The starting design is a 78-residue minibinder that lays a four-stranded sheet against the helices and loops of a RidA family protein from Actinomycetes. None of the binders here has been made or tested, so every structure and binding effect is a prediction.

The target's sequence: MLGRVTIERSNPPALHATPGYHHVTKIRADELVMLAGQCPLQPSGELAKGGLTGQTEQVIQNILVALDAAGATPTDVVRTVIYVASPVREQLSAVWTQLNESPLAPAFTSASTLLGVAQLGFPGQLVEIDVTAAL

The starting binder's sequence: DDVTATVRAYLRDNNGDGLKIIALRAVARKDDDGDDVYNVIADVRDPDGDEYRVYFYVRVRKGDASVDVKAVMIKLPR

Computed backbone of the complex, before any changes:
């Protein structure tokens, strides 16, 4: 059946309040768009400068480019997983804030997970984000 | 039309009159609270001929019509 995409976001009243994401994202769609985990590498392959803030900015840019190339918008995002290589909870909160202050903000109203991890795959990598959209 | 005017004003206010919009496209949605929201992409050129793509998220609050704009600018290769 060609055509109607629905994305329904809800917070059941028996679950805790959230800082912007929804507990449940339910979709009917023709296509899933799965991005590879987006890393803070510039188009050259070099790691973005500026520590966690600069790396998060690069990941935002890379996700925007990838979604655009797939014909999706941030509002079409239905699932995110955010990995931060930091043992410091305040750095996880800072990444969340930076993401929600960017044009990707609608993506983080979907079902979302935010994790501190020990390491990520590229040398010096501090952040990585998985994104799934529905079209 | 209103979102296009918002984006033009944002670009002028944040970059001066030096950026020219080459192309602009927008997708309109409603958020969970009933606010109008827009994903906008603008291609712009500066006086030196460098081109950029600007990604916007624009939210128009239902109640007081206040507008929030978030933007990221990416330089395009030549």
């Amino acid at each position: 059946m060609l055509g109607r995409v629905t994305i329904e976001r809800s917070n059941p009243p028996a679950l805790h309040a959230t800082p912007g994401y929804h507990h449940v994202t339910k979709i009917r769609a023709d296509e899933l768009v799965m991005l590879a985990g987006q890393c803070p590498l510039q188009p050259s392959g070099e790691l973005a400068k500026g520590g966690l803030t600069g790396q998060t900015e690069q990941v935002i840019q890379n996700i925007l480019v990838a979604l655009d190339a797939a014909g999706a918008t941030p509002t079409d995002v239905v699932r995110t997983v955010i990995y931060v290589a930091s043992p410091v909870r305040e750095q996880l909160s800072a990444v969340w804030t930076q993401l929600n202050e960017s044009p990707l903000a609608p993506a983080f109203t979907s079902a979302s997970t935010l994790l501190g991890v020990a390491q990520l795959g590229f040398p010096g990598q501090l952040v990585e984000i998985d994104v799934t959209a529905a079209l | 039309d209103d979102v296009t005017a918002t984006v033009r004003a944002y670009l002028r206010d944040n970059n001066g009159d030096g950026l020219k919009i080459i192309a602009l496209r927008a997708v309109a949605r409603k958020d969970d609270d009933g606010d109008d929201v827009y994903n906008v992409i603008a291609d712009v050129r500066d006086p030196d001929g460098d081109e950029y793509r600007v990604y916007f998220y624009v939210r128009v609050r239902k109640g007081d019509a206040s507008v929030d704009v978030k933007a990221v600018m990416i330089k395009l290769p030549r």

The binder's Arg25, Arg53 and Tyr55 gather around the target's Asp68, while its Val27, Arg29 and Asn39 meet the target's stretch from Thr73 to Asp76. Binder residues Tyr57, Lys70 and Val72 surround the target's Pro103, and the binder's Ile74 rests on the target's Gln61. Each mutant is built from, and compared with, the best design so far, which we call the incumbent.

We begin with methionine in place of Tyr55, a third-strand residue that packs against the target's Leu64 and Asp68 and hydrogen-bonds to the latter. The modelled interaction gets much weaker, and no reliable pose emerges. Methionine offers neither a flat ring nor a hydroxyl, and this spot probably needs at least one of them.

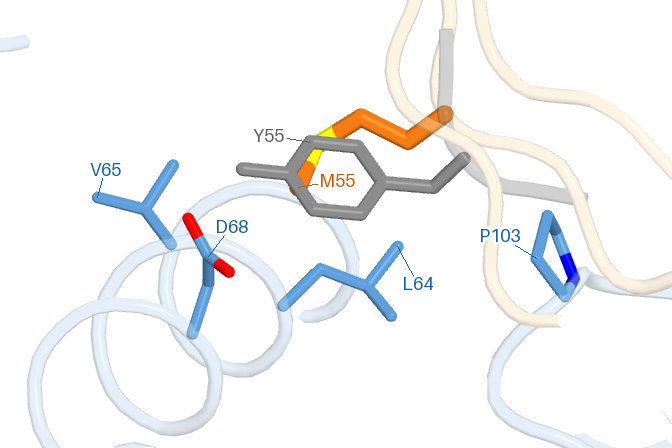
Methionine in place of Tyr55 near the target's Leu64, Val65, Asp68 and Pro103, with the old side chain gray, the new one orange and target residues blue. Each close-up shows one of several predicted models, with close polar atoms joined by dashes; the text goes by what most predictions agree on, which may be fewer bonds.

Next comes alanine in place of Val40, on the second strand, with no lasting target contact. The predicted effect is positive, and this mutant becomes the incumbent. Alanine makes no contact either, but the neighbouring Asn39 now touches the target's Pro74. Perhaps the smaller side chain lets the sheet settle differently.

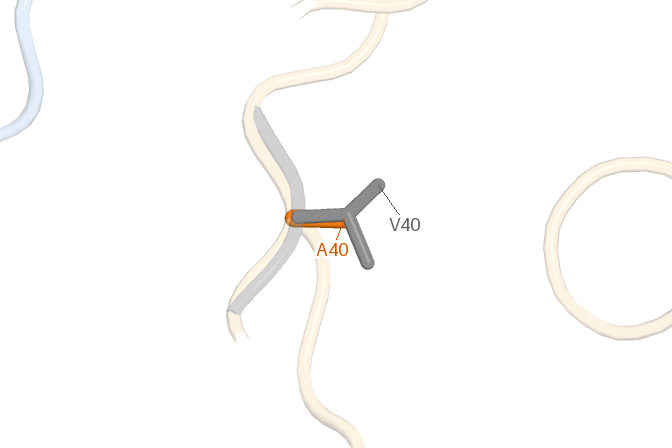
Alanine in place of Val40, with no target residue near enough to draw.

Now we put tryptophan in place of Tyr57, which lies on the third strand against the target's Pro103, Ala105 and Pro106. This mutant ranks lower. Tryptophan keeps both prolines but loses Ala105, and the binder's Val27 leaves the target's Thr73. In this pose, the larger ring seems to fit less well.

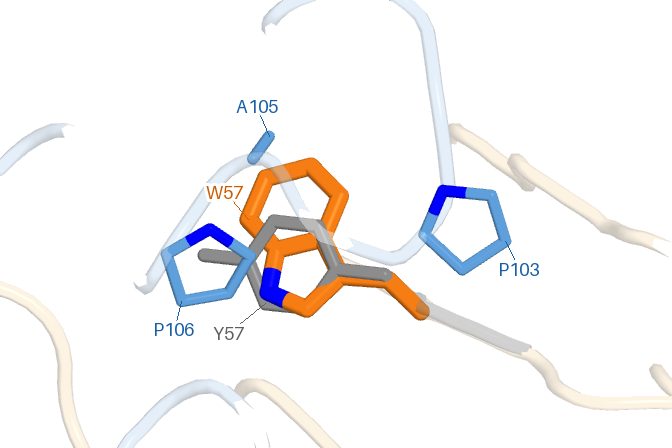
Tryptophan in place of Tyr57, beside the target's Pro103, Ala105 and Pro106.

The following mutant has glutamate in place of Arg29, phenylalanine in place of Tyr55 and asparagine in place of Lys70. Arg29 touches the target's Thr75 and pairs with its Asp76, and Tyr55 bonds to its Asp68. Lys70, on the fourth strand, lies along target residues 101 to 103 and bonds to the backbone of Asn100. The trio is predicted to weaken binding greatly. The salt bridge and both hydrogen bonds vanish, as does Asn39's bond to the target's Thr75. These polar losses are a plausible cause, though we cannot apportion the blame.

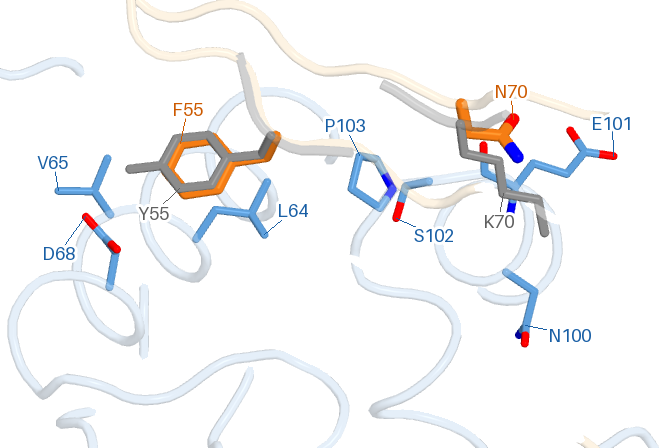
Phenylalanine in place of Tyr55 and asparagine in place of Lys70, with the target's Leu64, Asp68 and Asn100 to Pro103.

Then we try leucine in place of Val27, which touches the target's Thr73 from the first strand, and phenylalanine in place of Val72, which touches its Leu64 and Pro103 from the fourth. The modelled interaction gets stronger, and both edits are carried forward. Leucine stays on Thr73, while phenylalanine adds the target's Glu57, Ile60 and Gln61. Broader packing may outweigh the loss of Arg29's salt bridge, but neither edit can claim the credit alone.

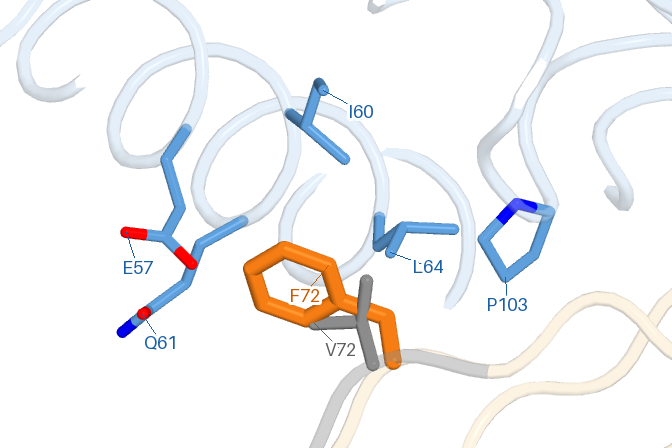
Phenylalanine in place of Val72, among the target's Glu57, Ile60, Gln61, Leu64 and Pro103.

Consider glutamate in place of Asp33, a loop residue clear of the target, together with tryptophan in place of Tyr57, still on the target's Pro103, Ala105 and Pro106. By the model, this mutant is less likely to bind. Glutamate finds no partner and tryptophan again gives up Ala105, which suggests the same imperfect fit.

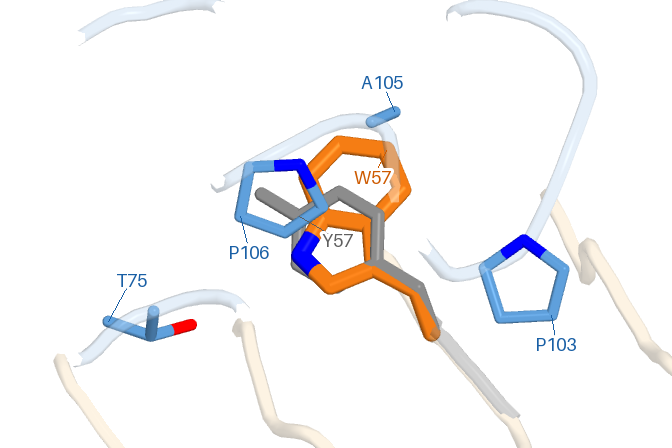
Tryptophan in place of Tyr57, with the target's Thr75, Pro103, Ala105 and Pro106.

Here we have isoleucine in place of Arg8, phenylalanine in place of Asn39 and arginine in place of Lys70. Arg8 sits in the binder's helix, off the interface. Asn39 hydrogen-bonds to the target's Thr73 and Thr75, and Lys70 to its Asn100 backbone. The predicted effect is strongly negative. Arginine preserves lysine's contacts, but phenylalanine trades its position's hydrogen bonds for packing on the target's Leu64, Thr73 and Pro74, and Tyr55 loses its bond to the target's Asp68. Extra hydrophobic contact may be a poor substitute for those bonds.

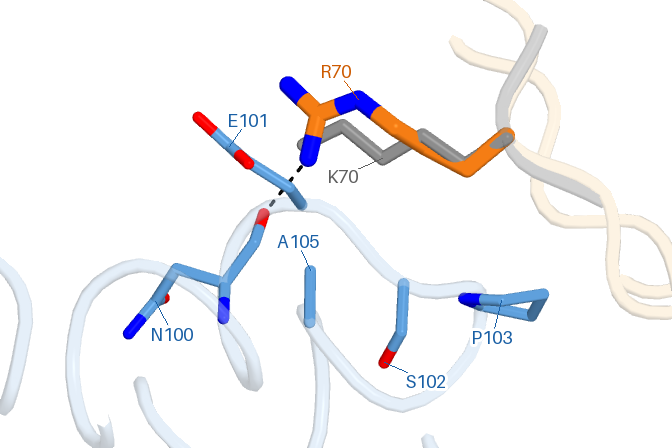
Arginine in place of Lys70, beside the target's Asn100 to Pro103 and Ala105.

Another mutant carries glutamate in place of Asn39, isoleucine in place of Phe56 and methionine in place of Lys70. Asn39 and Lys70 make the hydrogen bonds just described, while Phe56, on the third strand, only grazes the target's Pro103. It ranks far lower, and the model cannot place it with confidence. Neither glutamate nor methionine can donate a side-chain hydrogen bond, which may contribute.

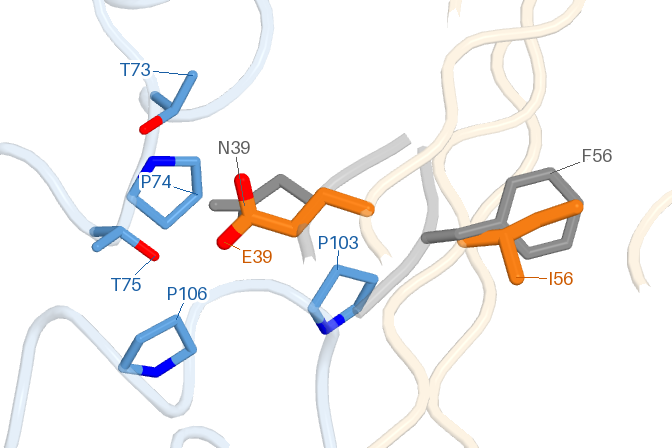
Glutamate in place of Asn39 and isoleucine in place of Phe56, overlaid on the incumbent's pose near the target's Thr73 to Thr75, Pro103 and Pro106.

What about isoleucine in place of Leu27, which rests on the target's Thr73? The modelled interaction gets weaker. Isoleucine holds no steady contact, and the binder's Ala28 leaves the target's Thr75, although its Ile41 picks up the target's Asp68. Branching closer to the backbone may put this loop harder to reach.

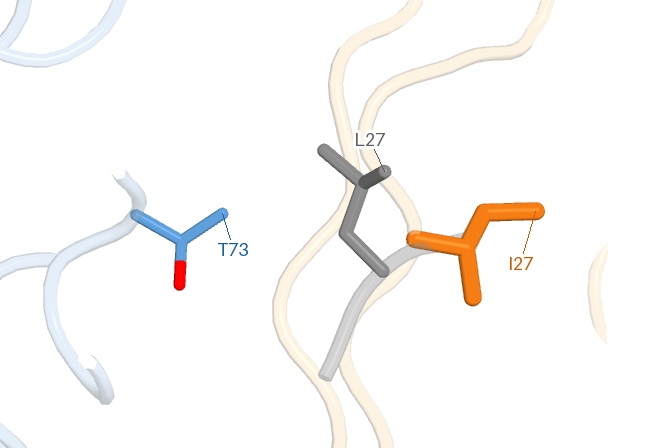
Isoleucine in place of Leu27, next to the target's Thr73.

We turn to histidine in place of Asn39, the partner of the target's two threonines, and asparagine in place of Phe72, which covers the patch around its Leu64. The pair is predicted to weaken binding sharply, leaving no dependable pose. A small polar group probably suits that hydrophobic patch badly, and histidine may not reproduce Asn39's bonds.

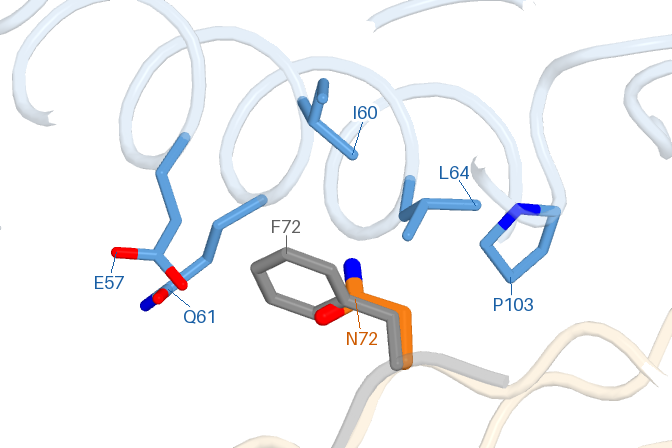
Asparagine in place of Phe72, overlaid on the incumbent's pose with the target's Glu57, Ile60, Gln61, Leu64 and Pro103.

Now take aspartate in place of Gly63, arginine in place of Lys70 and valine in place of Phe72. Gly63 is in a loop off the interface, Lys70 follows the target's Asn100 to Pro103, and Phe72 covers the Leu64 patch. This mutant is much less likely to bind, by the model. Aspartate touches nothing, arginine keeps lysine's contacts, and valine lets go of the target's Glu57 and Ile60. Reduced packing could matter here, but so could either of the other edits.

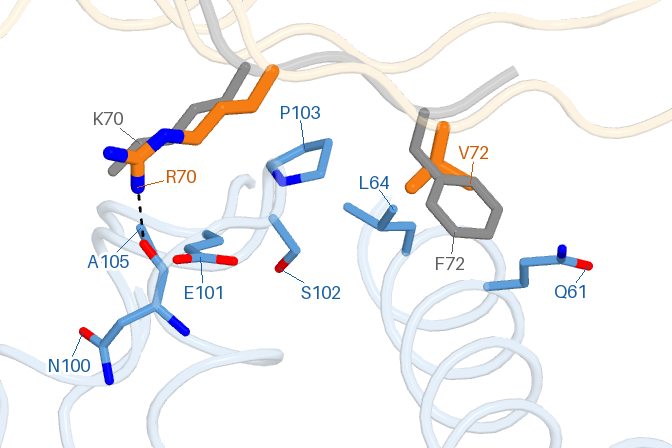
Arginine in place of Lys70 and valine in place of Phe72, with the target's Gln61, Leu64 and Asn100 to Pro103.

The next mutant combines methionine in place of Tyr55, phenylalanine in place of Tyr57 and asparagine in place of Ala71. Tyr55 touches the target's Leu64, Asp68 and Pro103, Tyr57 its Pro103, Ala105 and Pro106, and Ala71 just brushes Pro103. The predicted effect is heavily negative, with no trustworthy pose. Methionine alone did the same earlier, so we learn little about its companions.

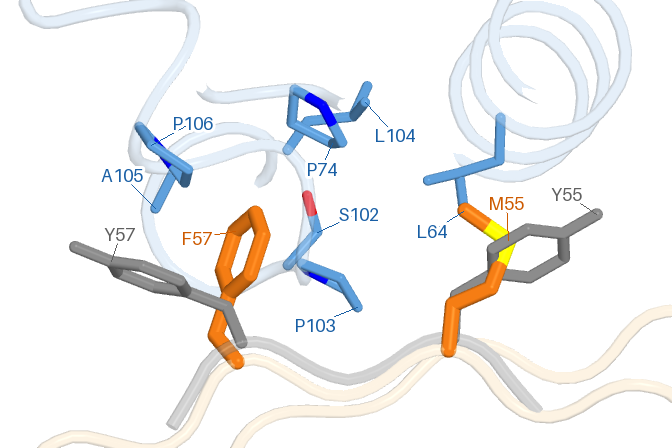
Phenylalanine in place of Tyr57 and methionine in place of Tyr55, overlaid on the incumbent's pose near the target's Leu64, Pro74 and Ser102 to Pro106.

Then come lysine in place of Arg53, tyrosine in place of Phe56 and valine in place of Ala71. Arg53 forms a salt bridge from the third strand to the target's Asp68, and the other two skim its Pro103. The modelled interaction gets far weaker. The binder shifts, and lysine touches Asp68 without a salt bridge. Losing that polar link may hurt, or the two bulkier residues may disturb the sheet.

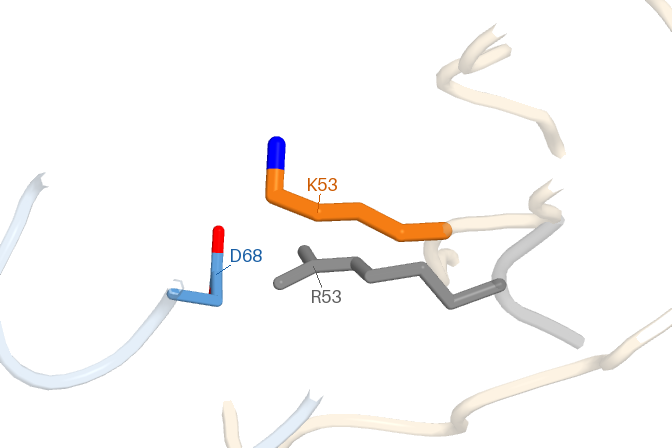
Lysine in place of Arg53, beside the target's Asp68.

We now pair isoleucine in place of Phe56, scarcely touching the target's Pro103, with arginine in place of Lys70, bonded to its Asn100 backbone. The mutant ranks much lower and has no convincing pose. Arginine has kept lysine's contacts in other mutants, so Phe56 may be supporting the binder's fold, though the two edits cannot be separated.

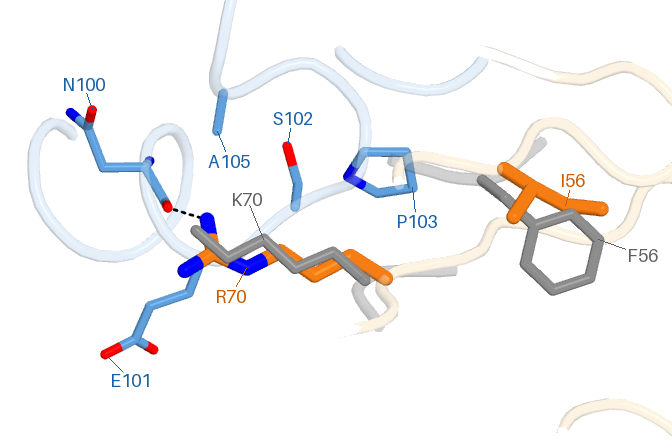
Arginine in place of Lys70 and isoleucine in place of Phe56, with the target's Asn100 to Pro103 and Ala105.

Next is asparagine in place of Asp31, a first-strand residue without steady target contact. The predicted effect is about neutral, and the incumbent stays. Asparagine finds no partner either, so this charge seems to matter little.

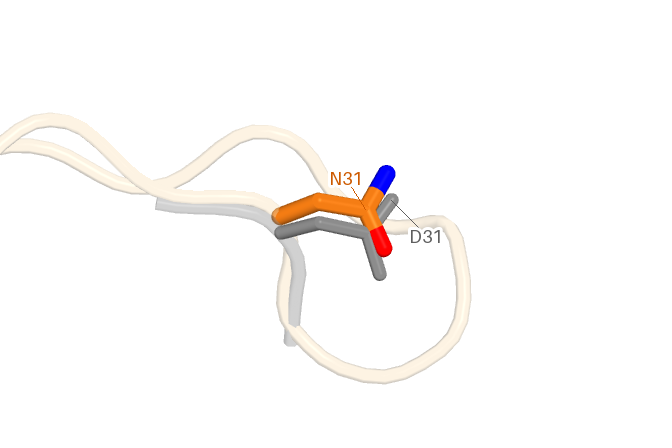
Asparagine in place of Asp31, with no target residue within drawing range.

One position along, we put proline in place of Asp32, which in the incumbent has no stable target contact. This is predicted to weaken binding. Proline makes none either, but the binder's Leu27 and Ala28 lose the target's Thr73 and Thr75, even as Arg29 regains its salt bridge. Proline's constrained backbone may distort the strand.

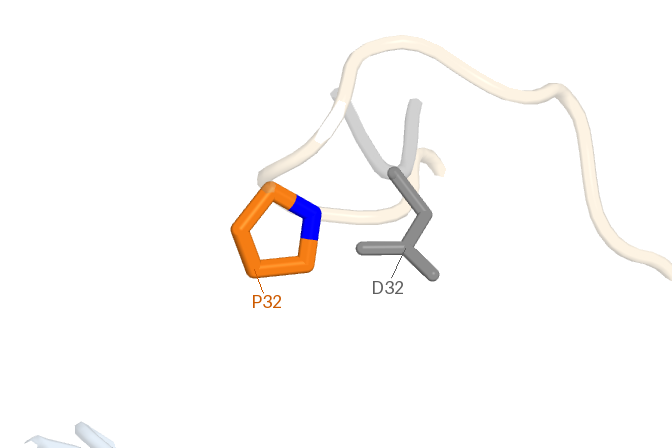
Proline in place of Asp32, with no target residue close enough to show.

Now we try histidine in place of Arg25, histidine in place of Arg53 and tryptophan in place of Tyr57. Both arginines form salt bridges with the target's Asp68, and Tyr57 lies on its Pro103, Ala105 and Pro106. This mutant is more likely to bind, by the model, and becomes the incumbent. The pose shifts: His25 has no steady contact, His53 packs against and hydrogen-bonds to Asp68, and Trp57 moves onto the target's Glu101, Ser102 and Pro103. The binder's Asn39 gains bonds to the backbone of Ser102 and Pro103. The new seating may accommodate tryptophan as the old one did not, but the gain belongs to the three edits together.

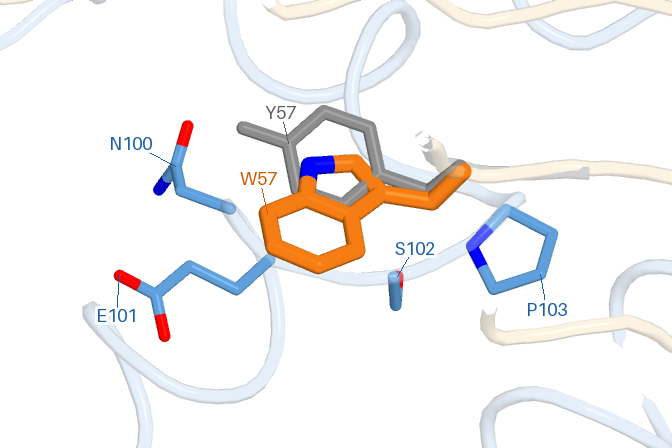
Tryptophan in place of Tyr57, with the previous binder overlaid on the new pose beside the target's Asn100 to Pro103.

From there we put valine in place of Phe72, which now touches the target's Gln61, Leu64 and Val65. The mutant ranks about the same, so phenylalanine stays. Valine loses Val65 but keeps the other two, suggesting that in this pose a modest hydrophobic side chain is enough.

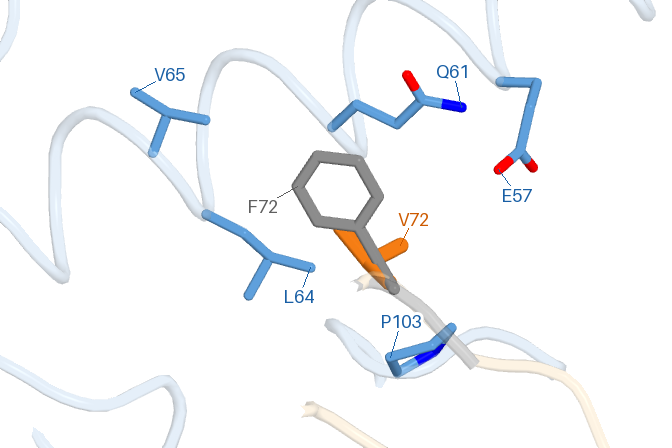
Valine in place of Phe72, with the target's Glu57, Gln61, Leu64, Val65 and Pro103.

The best design overall therefore carries His25, Leu27, Ala40, His53, Trp57 and Phe72. It ranks far higher than the start, and its interface is predicted with confidence.

Its sequence: DDVTATVRAYLRDNNGDGLKIIALHALARKDDDGDDVYNAIADVRDPDGDEYHVYFWVRVRKGDASVDVKAFMIKLPR

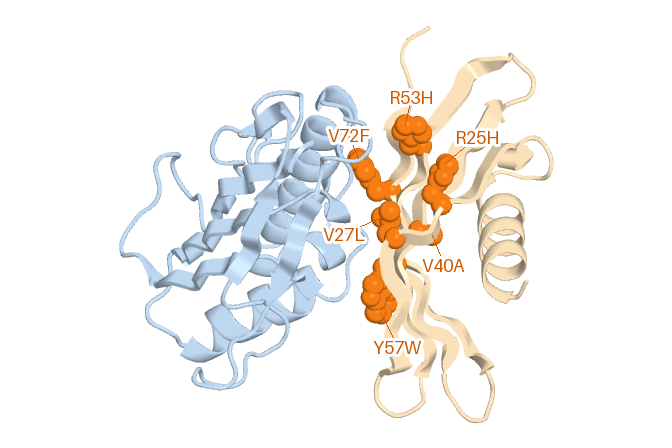
The whole final complex, with the target pale blue, the binder pale orange and side chains that differ from the start as orange spheres.

So what does this target want? The predictions favor hydrophobic binder residues at 72 and 74, over the target helix bearing Gln61, Leu64 and Val65. They favor tyrosine at 55, packing on the target's Leu64 and Pro74 and hydrogen-bonding to its Asp68, with a second polar partner for Asp68 at 53. Salt bridges there appear dispensable. At binder position 27, leucine is preferred to isoleucine against the target's loop around Thr73 to Thr75.

Along the target's Glu101 to Pro103, the predictions favor an aromatic ring at binder position 57, with tryptophan succeeding only alongside the two histidines. They also favor keeping Asn39 and Lys70 to hydrogen-bond to that loop's backbone. Every mutant altering either of these, or Phe56, ranks far lower, although none is changed alone. Finally, they argue against methionine at 55, against proline at 32 and, less certainly, against a small polar residue at 72.